A minibinder against 4-carboxymuconolactone decarboxylase

The target is a bacterial 4-carboxymuconolactone decarboxylase. Its site combines a largely hydrophobic helical surface with an adjoining polar loop. All structures and binding effects described here are computed, not measured.

Target sequence: MLEKNAVLDDLDLQIALKDINPKFGDFCTRVAGEAWGLPLIDQKTKALITIAVDVVNQDQVGSGSPFAAHVNMAMKQGATREEIEEILLFMCVYAGFNKAAGCFGVLNEILG

Starting binder, with 71 residues and three helices: GRSISSSTRLAALAFAFSMVQGMADIDDNDEVRELLQMMLDYMDENMGDDPSDDARDLRRQMRSFLPRLSQ

Every swap is in the binder. Each variant is compared with the baseline, the best design so far.

1. The swaps are F15→M, D57→E and L58→K. F15 rests against target V7, L13, L17, A32 and M73, D57 grazes target residues 61–64, and L58 meets target G64. The model suggests that the set greatly hinders recognition, and no reliable complex emerges. Losing the ring from a hydrophobic pocket may matter, but no swap is isolated.

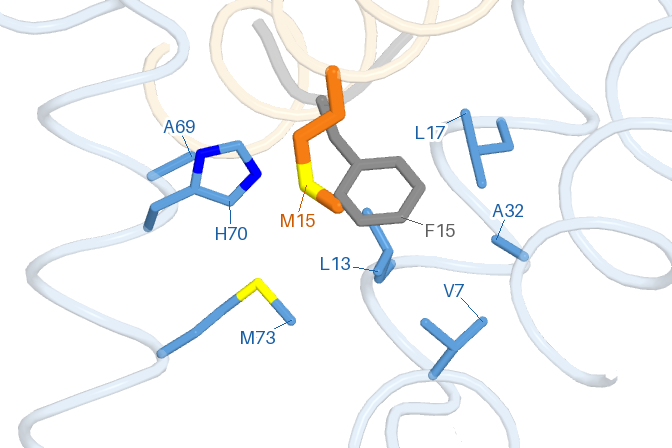
F15→M near target V7, L13, L17, A32 and M73, with the old side chain gray, the new one orange and target residues blue. The close-ups each come from a single predicted structure, whose polar contacts are dashed; the text counts only contacts that most of the models share.

2. Helix 3 receives L58→I, R60→E and Q61→R, at positions that touch target G64, Q60 (faintly) and S65, respectively. Predicted binding is much weaker. With the binder's placement uncertain, contacts cannot explain the loss.

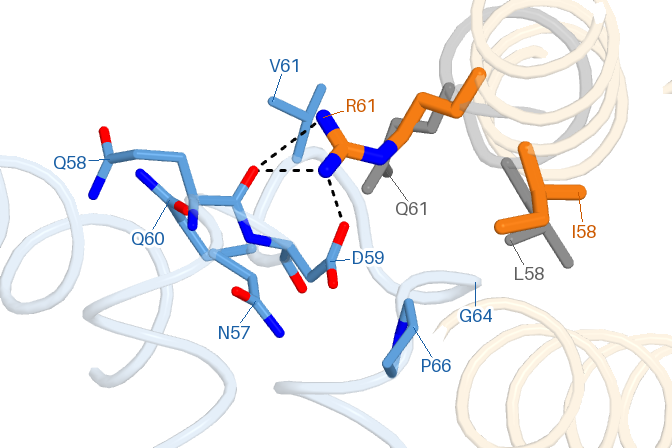
Q61→R and L58→I near target D59, Q60, V61 and G64.

3. Q21→K replaces a glutamine that skims target N57, Q58 and P66. The swap is expected to make the binder bind worse. No dependable pose results, though a charge may be awkward beside this loop.

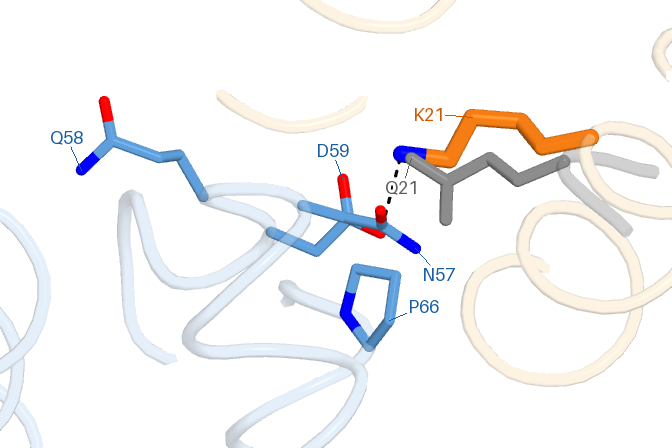
Q21→K near target N57, Q58, D59 and P66.

4. A14→F enlarges a residue lying lightly against target G64, S65, P66 and A69. The predicted outlook is strongly negative. The binder finds no convincing position, plausibly because the ring has too little room.

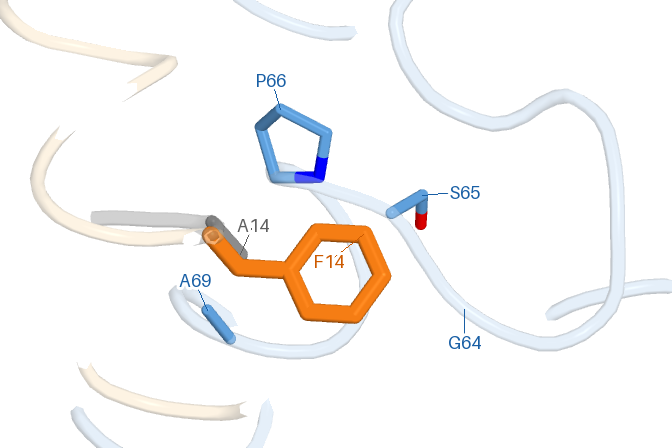
A14→F near target G64, S65, P66 and A69.

5. This variant combines A14→L, F17→M, D57→V and Q61→I. F17 leans on target P66 and Q61 on target S65, while A14 and D57 brush the same loop. The prediction is that binding weakens. The complex is uncertain, and the cause cannot be assigned to one swap.

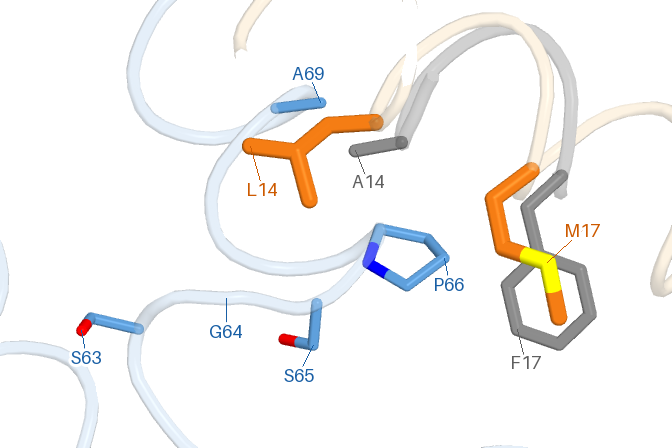
A14→L and F17→M near target G64, S65, P66 and A69.

6. L13→K replaces a leucine nestled against target I20. Given this swap, the binder is predicted to bind far worse. No trustworthy pose remains, probably because burying a charge against isoleucine is costly.

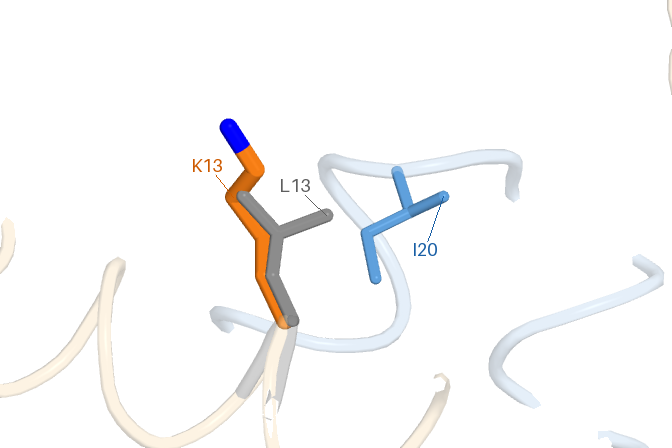
L13→K near target I20.

7. S6→N alters a helix 1 residue with no lasting target contact. The model suggests enhanced recognition, and this becomes the baseline. N6 also stays clear of the target, but binder M38 now meets target I20, and binder L58 and Q61 hydrogen-bond to the backbone of target G64. Any effect is presumably indirect.

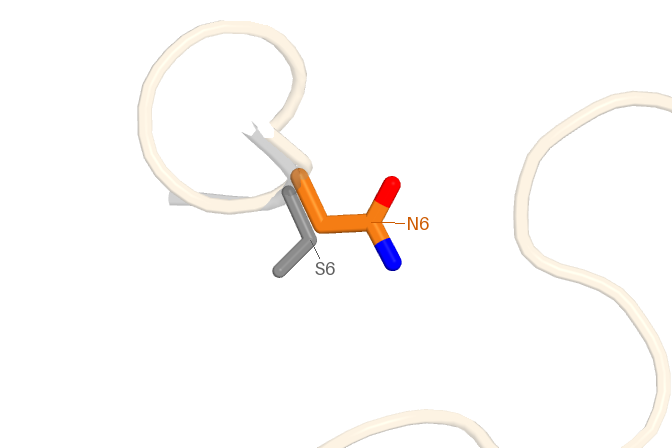
S6→N, with no target residue close enough to draw.

8. The swaps are I4→E, A12→K, S18→A and Y42→K. I4 covers target I15, A16 and D19; A12 meets target A16 and L17; S18 touches target P66; and Y42 lies on target I20 and hydrogen-bonds to target D19. Computed binding is much weaker, with no reliable pose. The new charges probably suit this mostly nonpolar surface poorly, though their shares are unknown.

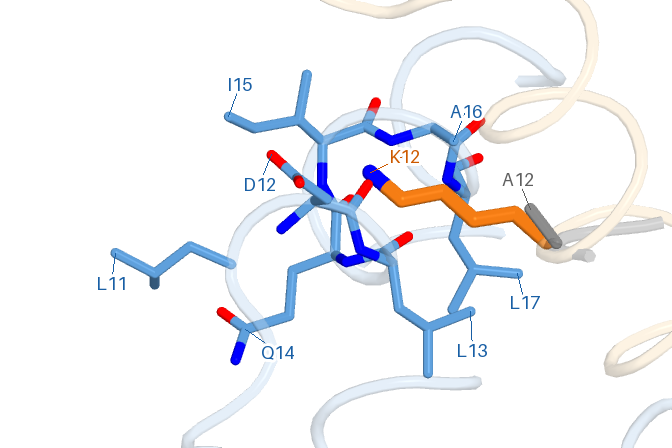
A12→K near target L13, A16 and L17, with the variant laid onto the earlier design's pose.

9. D53→K reverses the charge of a helix 3 residue that makes no persistent target contact. The binder is expected to bind better, and the swap is kept. K53 forms a salt bridge with target E109, and binder A14 settles against target S65. Placing a positive charge near the glutamate likely explains the gain.

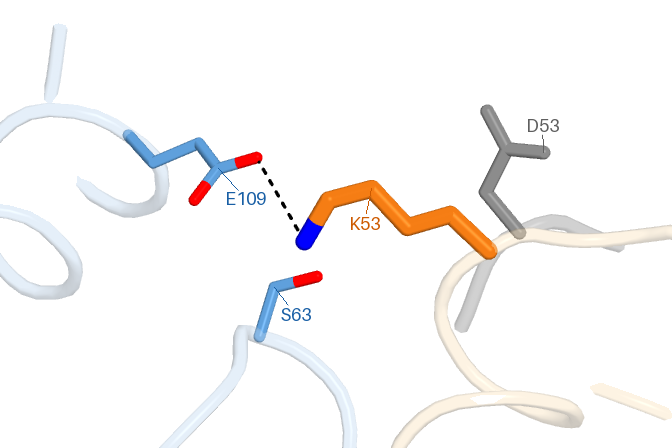
D53→K near target S63 and E109.

10. Q21→K is tried on the present baseline, where the glutamine grazes target N57 and P66. The predicted outlook is strongly negative. K21 forms a salt bridge with target D59, and some packing appears elsewhere. However, binder F17 leaves target P66, binder M38 leaves target I20, and binder K53 loses its bridge to target E109. The new ion pair seems to cost more than it brings.

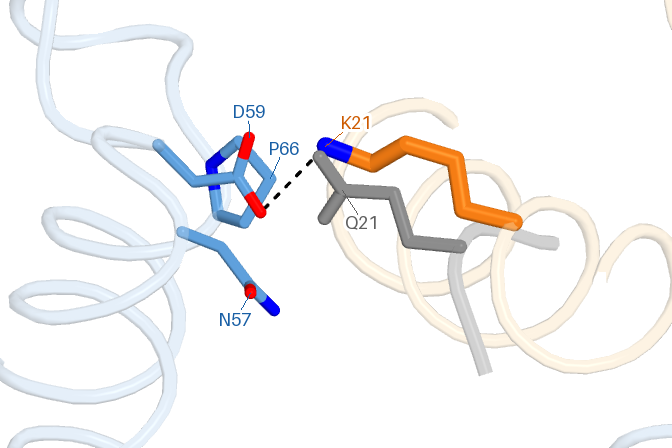
Q21→K near target N57, D59 and P66.

11. F17→Q replaces the ring lying on target P66. The prediction is that binding weakens sharply, and the pose becomes unreliable. Aromatic rings stack well on proline, and an amide is probably a poor substitute.

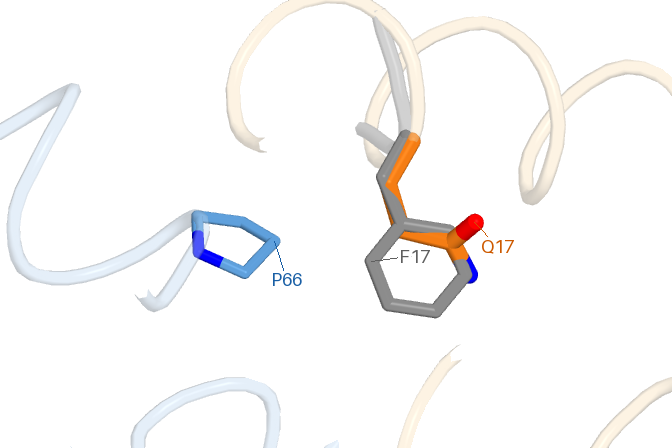
F17→Q near target P66.

12. This variant carries I4→L, R33→I and D54→A. I4 contacts target I15, A16 and D19, R33 has no steady partner on the target, and D54 hydrogen-bonds to target S63 and touches target G64. With these swaps, the binder is predicted to bind better, and all are kept. L4 retains target A16 and D19, I33 remains apart, and A54 rests on target S63 without the hydrogen bond. Binder Q61 also reaches target Q60. These contacts do not clearly explain the gain.

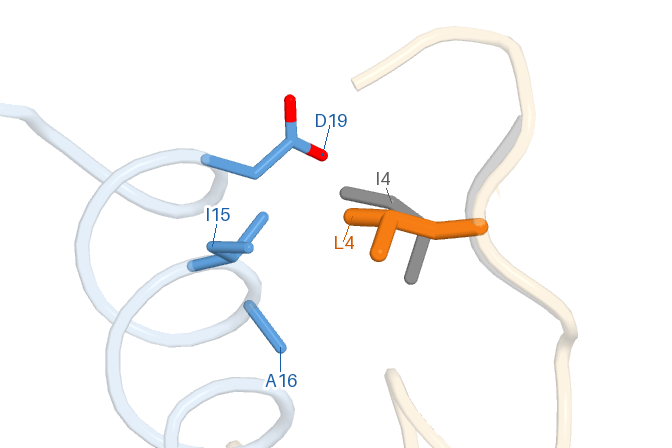
I4→L near target I15, A16 and D19.

13. The swaps are L10→I, A11→Y, V20→I and M39→L. The old residues make only glancing contacts: L10 with target G64, A11 with target A69, V20 with target F24, and M39 with target I20 and F24. The model suggests enhanced recognition, and the set joins the baseline. Y11 lies against target L13, A69 and M73 and hydrogen-bonds to target D10. Binder I20 packs against target F24, while I10 and L39 stay marginal. Binder A54 gains a backbone hydrogen bond to target S63, though some packing elsewhere lapses, including binder A16 on target F24. Filling spare space probably helps, but the credit belongs to the group.

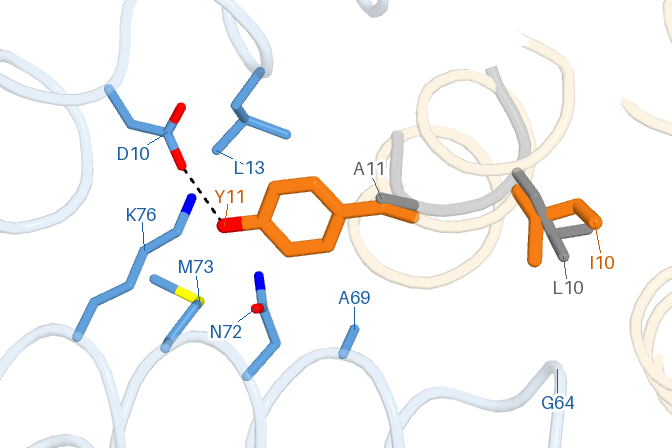
A11→Y and L10→I near target D10, L13, G64, A69 and M73.

14. L66→V shortens a helix 3 residue with no sustained target contact. Predicted binding is much weaker. V66 makes no such contact either, so the interface offers no explanation. Valine favors helices less than leucine does and may unsettle the binder's fold.

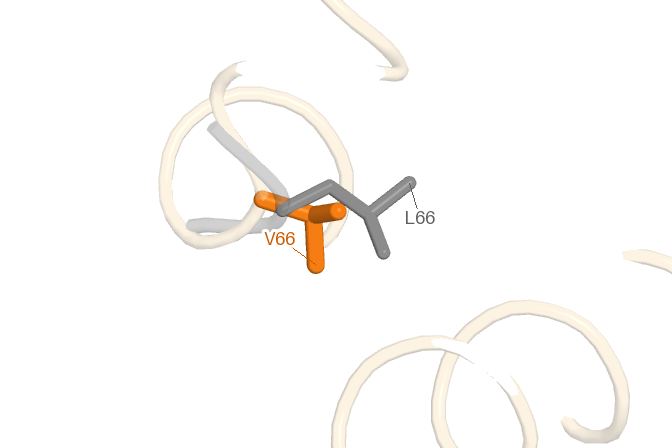
L66→V, with no target residue close enough to draw.

15. G1→S, F17→Q and Q21→K come together. G1 is off the interface, F17 lies on target P66, and Q21 skims that proline. The binder is expected to bind far worse. S1 stays free, Q17 hardly reaches the proline, and K21 again pairs with target D59. Binder L39 gains packing on target I20, but binder A54 and D57 lose their hydrogen bonds to target S63. A looser hold on the loop is a plausible cause.

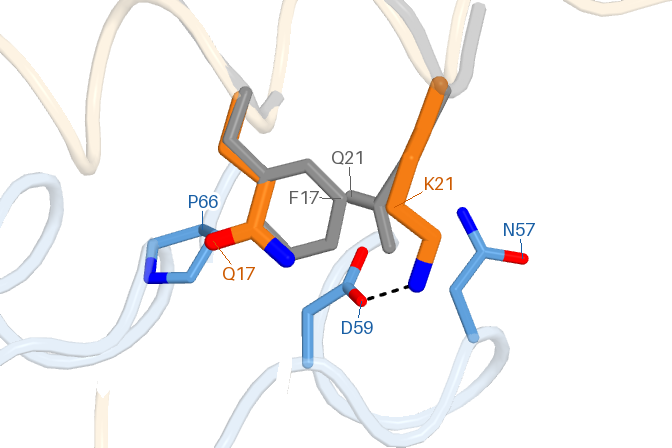
Q21→K and F17→Q near target N57, D59 and P66.

16. The swaps are I10→L, A14→L, S18→M and K53→M. I10 brushes target G64, A14 meets target S65 and P66, S18 touches target P66, and K53 pairs with target E109. The predicted outlook is strongly negative. L14 spreads to target G64 and A69 and M18 reaches target H70, but L10 loses contact and M53 cannot form the salt bridge. Binder Y11 loses its bond to target D10, and binder Y11 and F15 both leave target M73. The added bulk may lever helix 1 out of place.

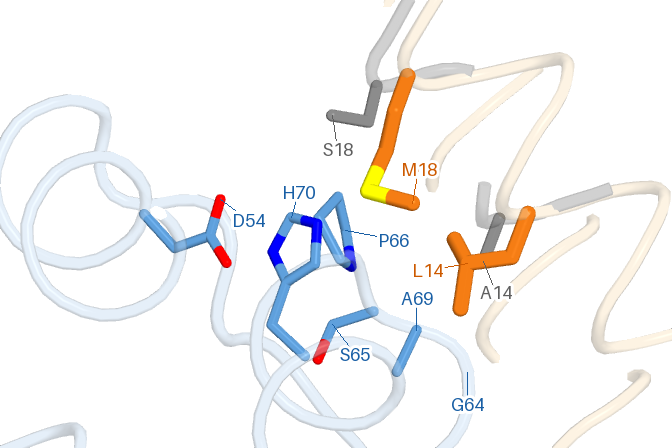
A14→L and S18→M near target G64, S65, P66, A69 and H70.

17. F17→Q, at the residue covering target P66, is joined by I26→D and D28→S, loop positions without steady target contacts. The prediction is that binding weakens. Q17 still lies on the proline, and D26 and S28 stay off the target. Binder I10 and M23 gain packing on target G64 and F27, respectively, but hydrogen bonds from binder A54, L58 and Q61 to target S63 and G64 disappear. Losing the ring may again loosen the hold on the loop.

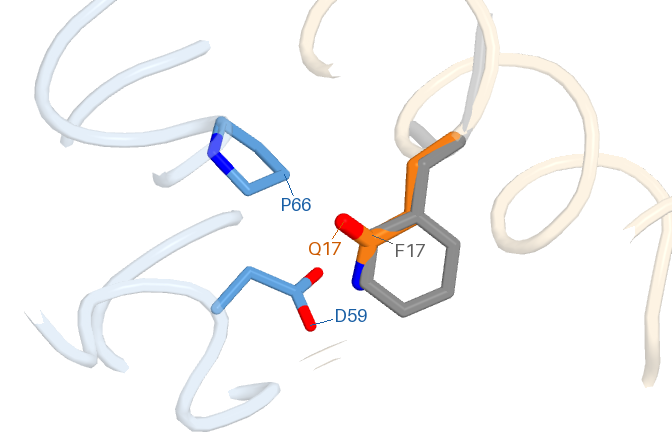
F17→Q near target D59 and P66.

Variant 13 is the best design overall. It carries I4→L, S6→N, L10→I, A11→Y, V20→I, R33→I, M39→L, D53→K and D54→A. Its interface is modelled with confidence, and its predicted binding is far better than that of the starting binder.

Final sequence: GRSLSNSTRIYALAFAFSMIQGMADIDDNDEVIELLQMLLDYMDENMGDDPSKAARDLRRQMRSFLPRLSQ

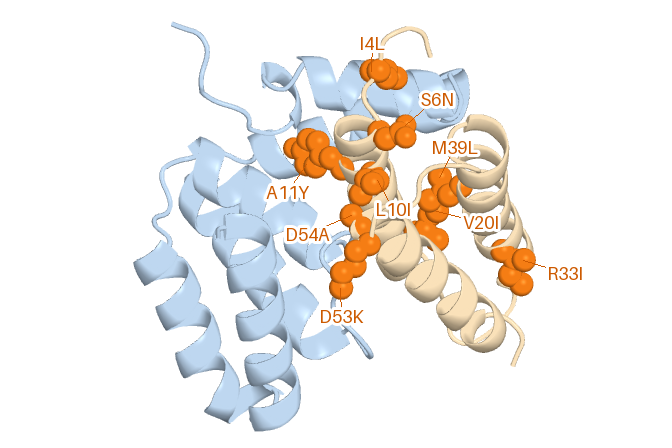
The whole final complex, with the target pale blue, the binder pale orange and side chains that differ from the start as orange spheres.

The predictions favor a hydrophobic face on helix 1. Binder F15 fills the pocket around target L13, L17 and M73, with Y11 alongside offering a hydroxyl to target D10. Binder L13 covers target I20, M19 meets target C28, V31 and A32, and F17 supplies a ring for target P66. Nonpolar binder residues I20, L35 and M38 gather around target F24, and binder Y42 hydrogen-bonds to target D19.

On helix 3, the predictions favor a positive residue at position 53, facing target E109, and hydrogen bonds from binder positions 54, 57, 58 and 61 to target S63 and G64. They disfavor bulk at binder position 14, lysine at 13 or 21, glutamine at 17 and valine at 66. A new contact appears worthwhile only when it leaves the rest of this arrangement largely in place.